# A minibinder against a Lachnospiraceae acylphosphatase

The target is acylphosphatase from Lachnospiraceae: MDEMVRYHFFFTGRVQSVGFRYKASYLAKEYGLTGFVKNEYDGSVSLEIQGLDEKITELVECLKRDRVIRIYSMSKEKIDLVEGEKDFKIKF

The starting binder is: EDLFDFSGDDAHAFFLEYFREILEQHPELRNDPEVRERFRQLARALRAFAAVMKQGEAASDEEYLRRAREVDLAIDALKALIQERQ

A model of the two together, with the target as the first chain:
Amino acid sequence: MDEMVRYHFFFTGRVQSVGFRYKASYLAKEYGLTGFVKNEYDGSVSLEIQGLDEKITELVECLKRDRVIRIYSMSKEKIDLVEGEKDFKIKF
Amino acid sequence: EDLFDFSGDDAHAFFLEYFREILEQHPELRNDPEVRERFRQLARALRAFAAVMKQGEAASDEEYLRRAREVDLAIDALKALIQERQ
């Protein structure tokens, strides 16, 4: 049985100015995931994402396989679900 | 006709929706010609990147990166302009 989970990811590498926010948002909408993606001013990207664990895994694998996104390090932390969240947004 | 009337099936609508929501709260920005032009530039950049993604390996990595950069620049340019005018 697939479970609803929420993760906070923190990515470093060549992750800004390479379409990361677009691709994460596109995949999240396609996979029915909710949450947000945010460019940090230190060059990293924060991603909070909620939905089926297998779909979140697929999204992250797509980002890792991207032609121009280069992830040097990635942290992943399970956090509490946000009830009633219905969309995926870009935060600034 | 209407700058903020974009196709509902566009995978890119979520970017435009974020900015549209802000602009609806600030009519002076919504009607500002420079803000409107930045919004159009973002919409065009999103469509160009989607086209490159659809080409797959037929598009070079250099072209893919250029279009991806254009999207991020357009997003940040529109955000910066909105912040400047508030």

All structures and outcomes here are computed, not measured.

## Helix 5 and its surroundings

Trial 1 is M53V+D72Y. Binder M53 rests on target Y22, while D72 hydrogen-bonds to the backbone of target S17, V18 and G19 and pairs with target R21. The design is predicted to bind much more weakly than the start, with no reliable pose. A bulky, neutral ring probably cannot replace that carboxylate, though M53V may contribute.

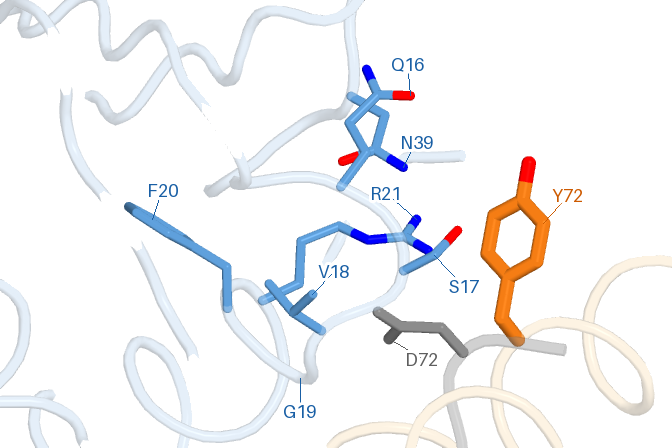
D72Y near target S17–R21, with the old side chain gray, the new one orange and target residues blue. Only one of the repeated predictions is pictured each time, with dashes for its possible hydrogen bonds; the text follows the consensus of the predictions, so the two can differ.

Trial 2, D61A+I75V, changes a salt bridge to target R67 and a contact with target F92. Predicted binding is weaker. V75 still reaches F92, but A61 only grazes R67, and binder Y64 loses target D66. The missing charge pair is a plausible cause.

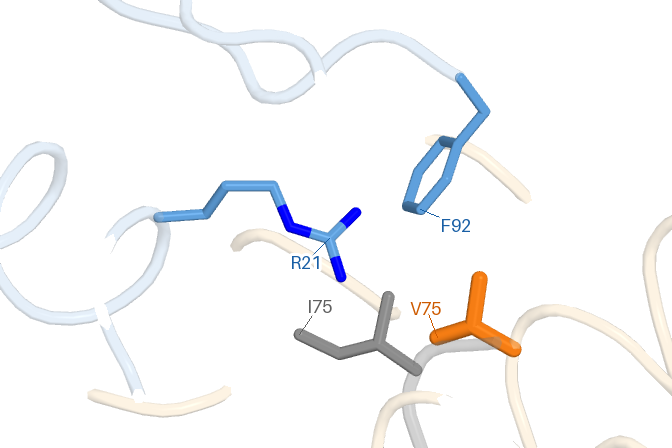
I75V beside target R21 and F92.

In trial 3, E57W+D76P, the old glutamate brushes target R67 and the aspartate pairs with target R21. The variant is predicted to bind far more weakly and has no credible placement. Proline cannot form that salt bridge and probably distorts helix 5.

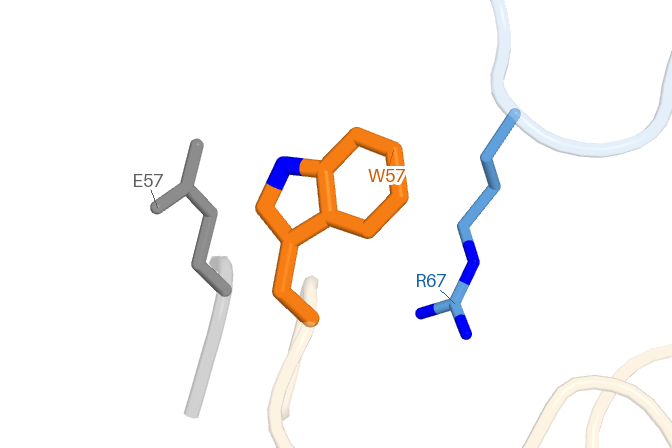
E57W beside target R67.

Trial 4, H12Y+I75D, replaces residues lying against target Y22 and F92, respectively. Much weaker binding is predicted. Both contacts persist, but aspartate puts a charge against an aromatic face, which is likely costly. Binder Y64 also loses its hydrogen bond to target D66.

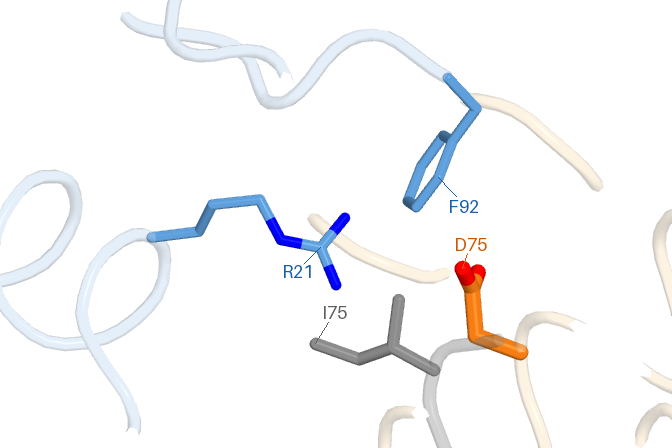
I75D with target R21 and F92.

## Position 15 and the target's S17–R21 segment

Trial 5 is F15N+R69S. Binder F15 lies against target Y22, S25 and I90, while R69 skims target S17. The pair is predicted to bind more tightly and becomes the current lead. N15 merely grazes target K29, and S69 stays marginal. Helix 1 loses contacts with target S25 and Y26, while binder L16 meets target I90 and binder E17 approaches the like-charged target D87. Removing the ring may let this segment settle differently, but neither swap is tested alone.

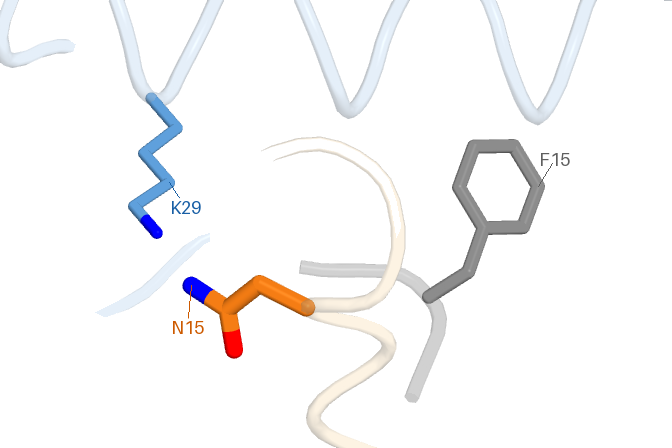
F15N near target K29, with the old binder laid onto the new pose.

Trial 6, N15K+D72F, alters the light contact with target K29 and the aspartate holding target S17–G19 and R21. Predicted binding is far weaker than the current lead's, and no dependable pose emerges. As in trial 1, an aromatic ring at 72 probably leaves the backbone NH groups without an acceptor.

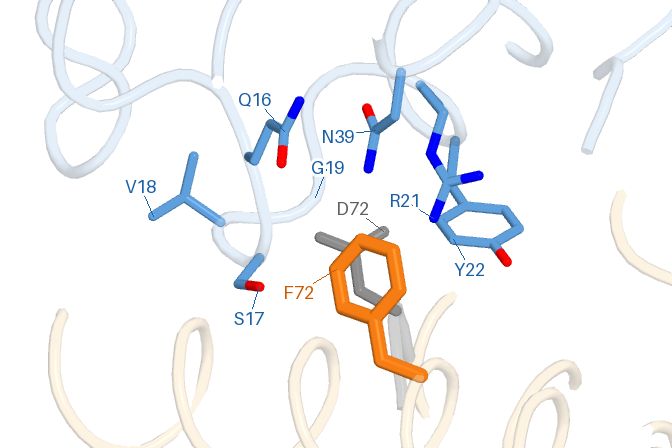
D72F beside target S17–G19, R21 and Y22.

Trial 7, D72E+K79M, changes that aspartate again, along with a lysine resting on target F92. The result is predicted to bind much more weakly. E72 keeps the R21 salt bridge and bonds to the backbone of target S17, G19, F20 and R21, and M79 retains F92. However, binder L16 leaves target I90. Glutamate's extra carbon may displace the binder, though methionine could share responsibility.

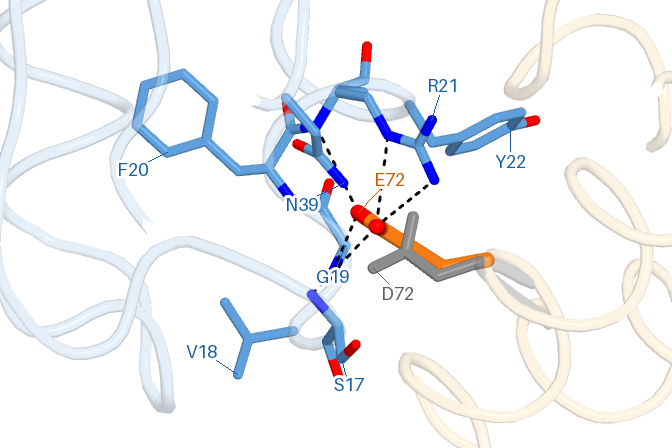
D72E alongside target S17–Y22.

## Around target V68, I90 and Y22

In trial 8, Y18W+L65M, the original side chains touch target F92 and V68, respectively. This design is predicted to bind more weakly. W18 keeps F92, and M65 reaches target R14 and V18 as well as V68. These contacts do not explain the decline.

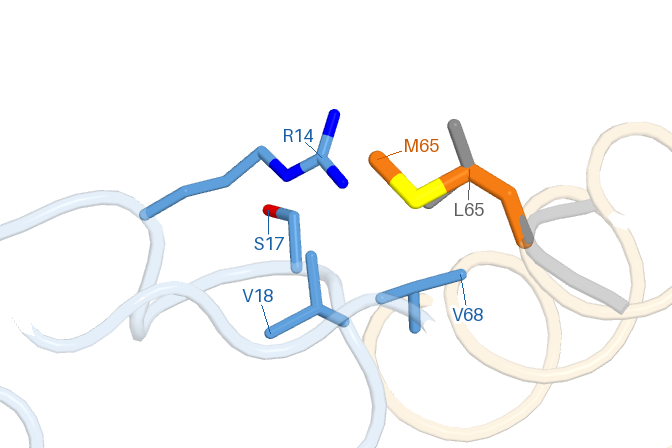
L65M among target R14, S17, V18 and V68.

Trial 9 makes L16V+S60V, where leucine meets target I90 and serine hardly reaches target R67. The prediction is weaker binding. V60 remains peripheral, while V16 has no lasting contact, probably because it is too short to reach I90.

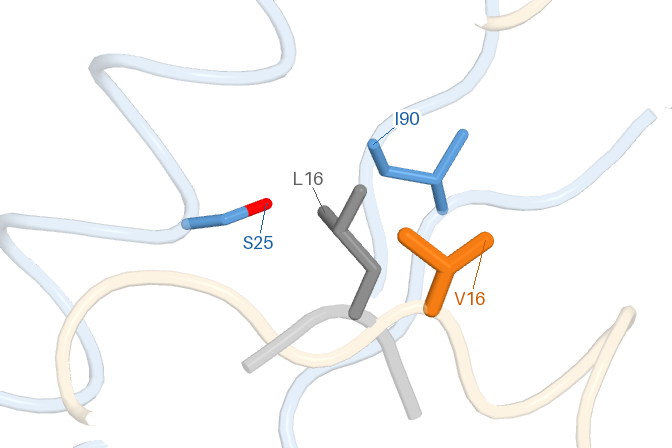
L16V near target S25 and I90.

Trial 10 is M53K+Y64F. Binder M53 now only brushes target Y22, while Y64 hydrogen-bonds to target D66 and lies against R67 and V68. Binding is predicted to be far weaker, with no trustworthy pose. Phenylalanine lacks the hydroxyl for that bond, and lysine may be poorly accommodated in a hydrophobic position.

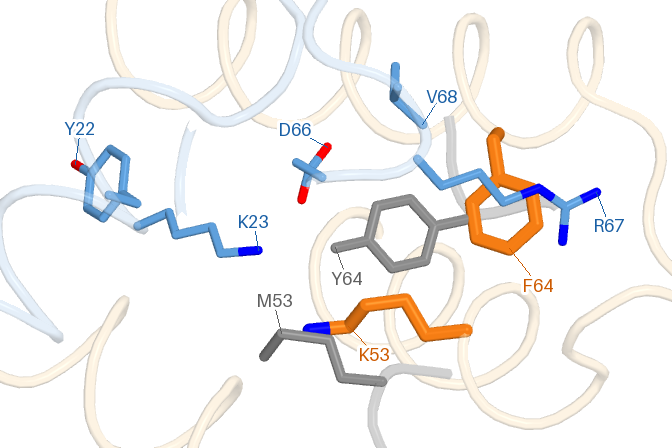
Y64F and M53K with target Y22, K23 and D66–V68.

Trial 11, M53E+S69D, replaces glancing contacts with target Y22 and S17. The variant is predicted to bind much more weakly. E53 makes no consistent contact, D69 settles against S17, and binder L16 loses target I90. Position 53 may support the binder's own packing, or a new acid near binder D72 may be unfavorable.

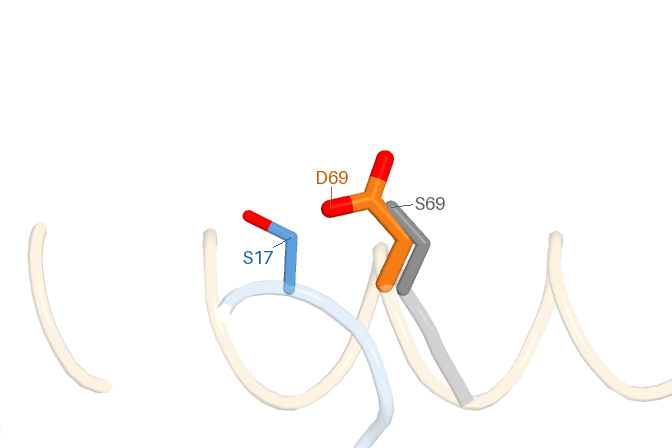
S69D beside target S17.

In trial 12, N15W+A59W, asparagine grazes target K29 and alanine's backbone bonds to target R67. Weaker binding is predicted. W59 preserves that bond, while W15 reaches target R21, Y22 and I90. Helix 1 regains target S25 and Y26 as binder L16 loses I90. This partly reverses trial 5, suggesting that a large ring at 15 favors a poorer arrangement.

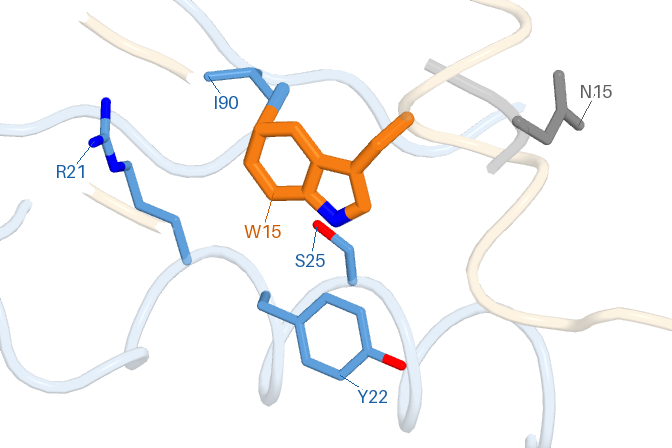
N15W with target R21, Y22, S25 and I90, the old binder laid onto the new pose.

## The binder's N-terminus and target F92

Trial 13 is S7H+K79H. Binder S7 has no lasting target contact, and K79 lies on target F92. Tighter binding is predicted, so both swaps join F15N+R69S in the current lead. H7 stays off the interface and H79 keeps F92. Histidine's ring may suit that aromatic neighbor, but the contacts do not establish why the pair helps.

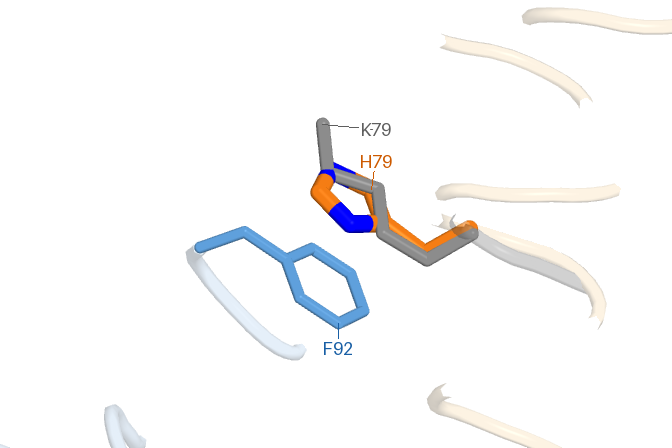
K79H beside target F92.

Trial 14, F4S+A11G, changes residues that have no regular contact with the target in the current lead. Predicted binding is essentially unchanged, and the swaps are not kept. Neither new residue engages the target, so these positions seem to matter little.

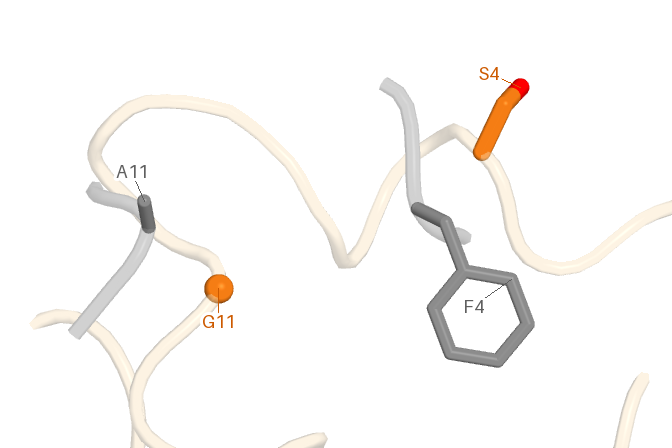
A11G and F4S, with no target residue close enough to draw.

For trial 15, F49L+I75Y, the old contacts are target Y22 and F92, respectively. The design is predicted to bind far more weakly. L49 keeps Y22, but Y75 trades F92 for target I90. Together with the valine and aspartate variants, this suggests that isoleucine's size and hydrophobicity suit position 75, although each had a partner swap.

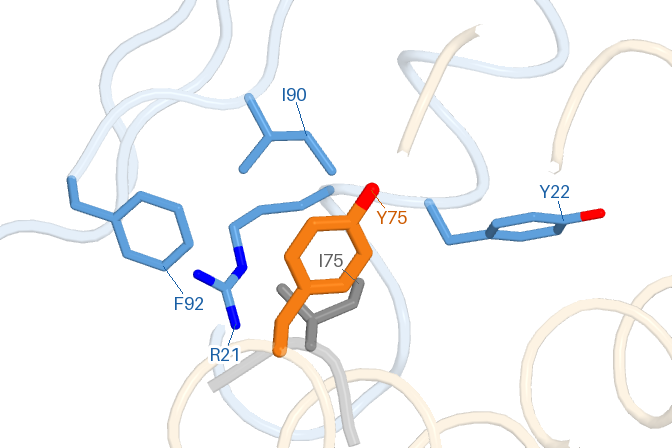
I75Y among target R21, Y22, I90 and F92.

## The charged edges

Trial 16, Y64E+V71S, removes the tyrosine engaging target D66–V68 and a valine against target Y22. Predicted binding weakens. E64 forms salt bridges with target K23 and R67 but sits near the like-charged D66, while S71 loses Y22. Repulsion and lost hydrophobic contact may outweigh the new pairings.

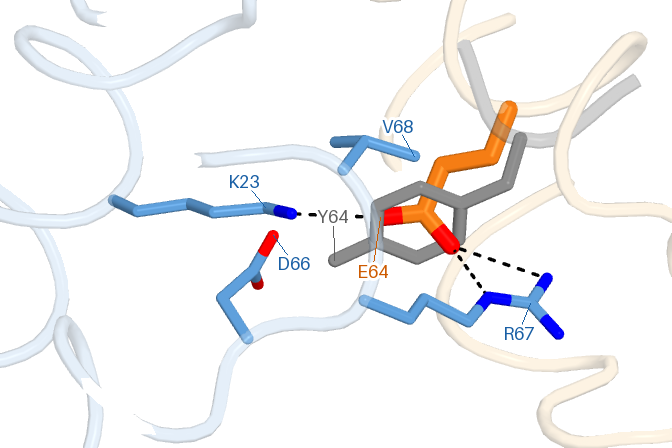
Y64E with target K23 and D66–V68.

Trial 17 is E57W+S60A, both at residues that just skim target R67. It is predicted to bind more weakly. W57 now lies against R67, while A60 remains marginal. Losing an acid near the arginine may cost more than the ring contributes.

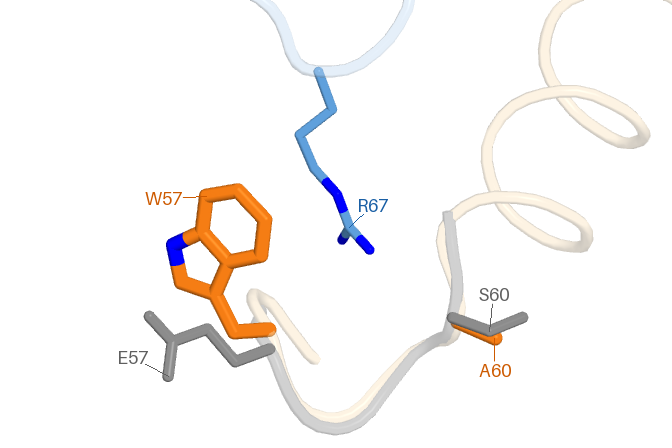
E57W and S60A near target R67.

In trial 18, E17R+V71E, glutamate lightly touches target K29 and D87–K89, and valine rests on target Y22. The model predicts weaker binding. R17 gains a salt bridge to D87, and E71 still meets Y22. As in trial 16, a polar residue at 71 may suit that ring less well than valine.

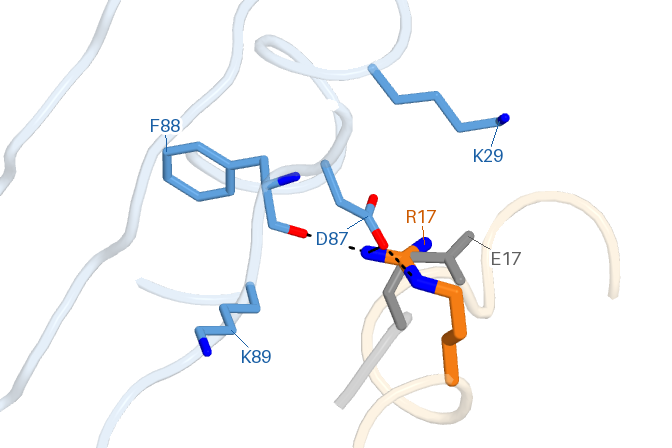
E17R near target K29 and D87–K89.

## What this target wants

The best design comes from trial 13 and carries S7H+F15N+R69S+K79H. It has a confidently modelled interface and is predicted to bind much more tightly than the start.

Its sequence is: EDLFDFHGDDAHAFNLEYFREILEQHPELRNDPEVRERFRQLARALRAFAAVMKQGEAASDEEYLRRASEVDLAIDALHALIQERQ

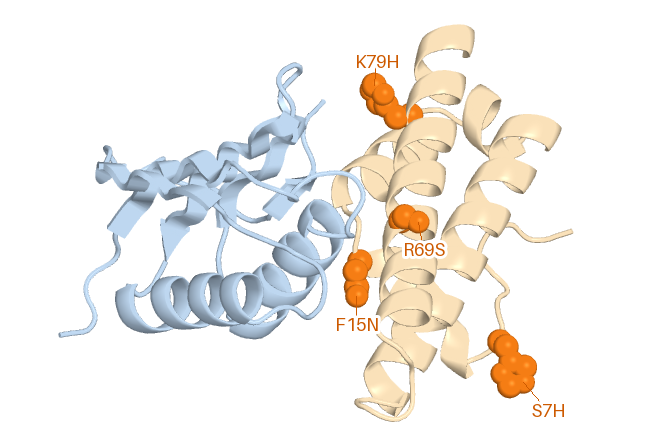
The final complex, with the target pale blue, the binder pale orange and side chains differing from the start as orange spheres.

The predictions favor a polar anchor surrounded by well-fitted hydrophobic contacts. Binder D72 supplies a short carboxylate for the backbone of target S17–G19 and, with binder D76, pairs with target R21. Target R67 takes an acid from binder D61 and backbone bonds from G56 and A59. Binder Y64 offers a hydroxyl to target D66.

Around these, binder L46, F49 and V71 cover target Y22, while binder L65 and A68 meet target V18. Binder Y18, F19, I75 and H79 gather around target F92, and binder L16 reaches target I90. A small polar residue at 15 appears to favor that last contact.

The predictions argue against longer or aromatic residues at 72, proline at 76, replacing M53 or Y64, shortening L16, polar residues at 71, and changing the size or charge of I75. Because the swaps came in pairs, these individual preferences remain inferences. Extra contacts and new salt bridges repeatedly accompany weaker predicted binding, so the fit of the whole interface seems to matter more than any added interaction.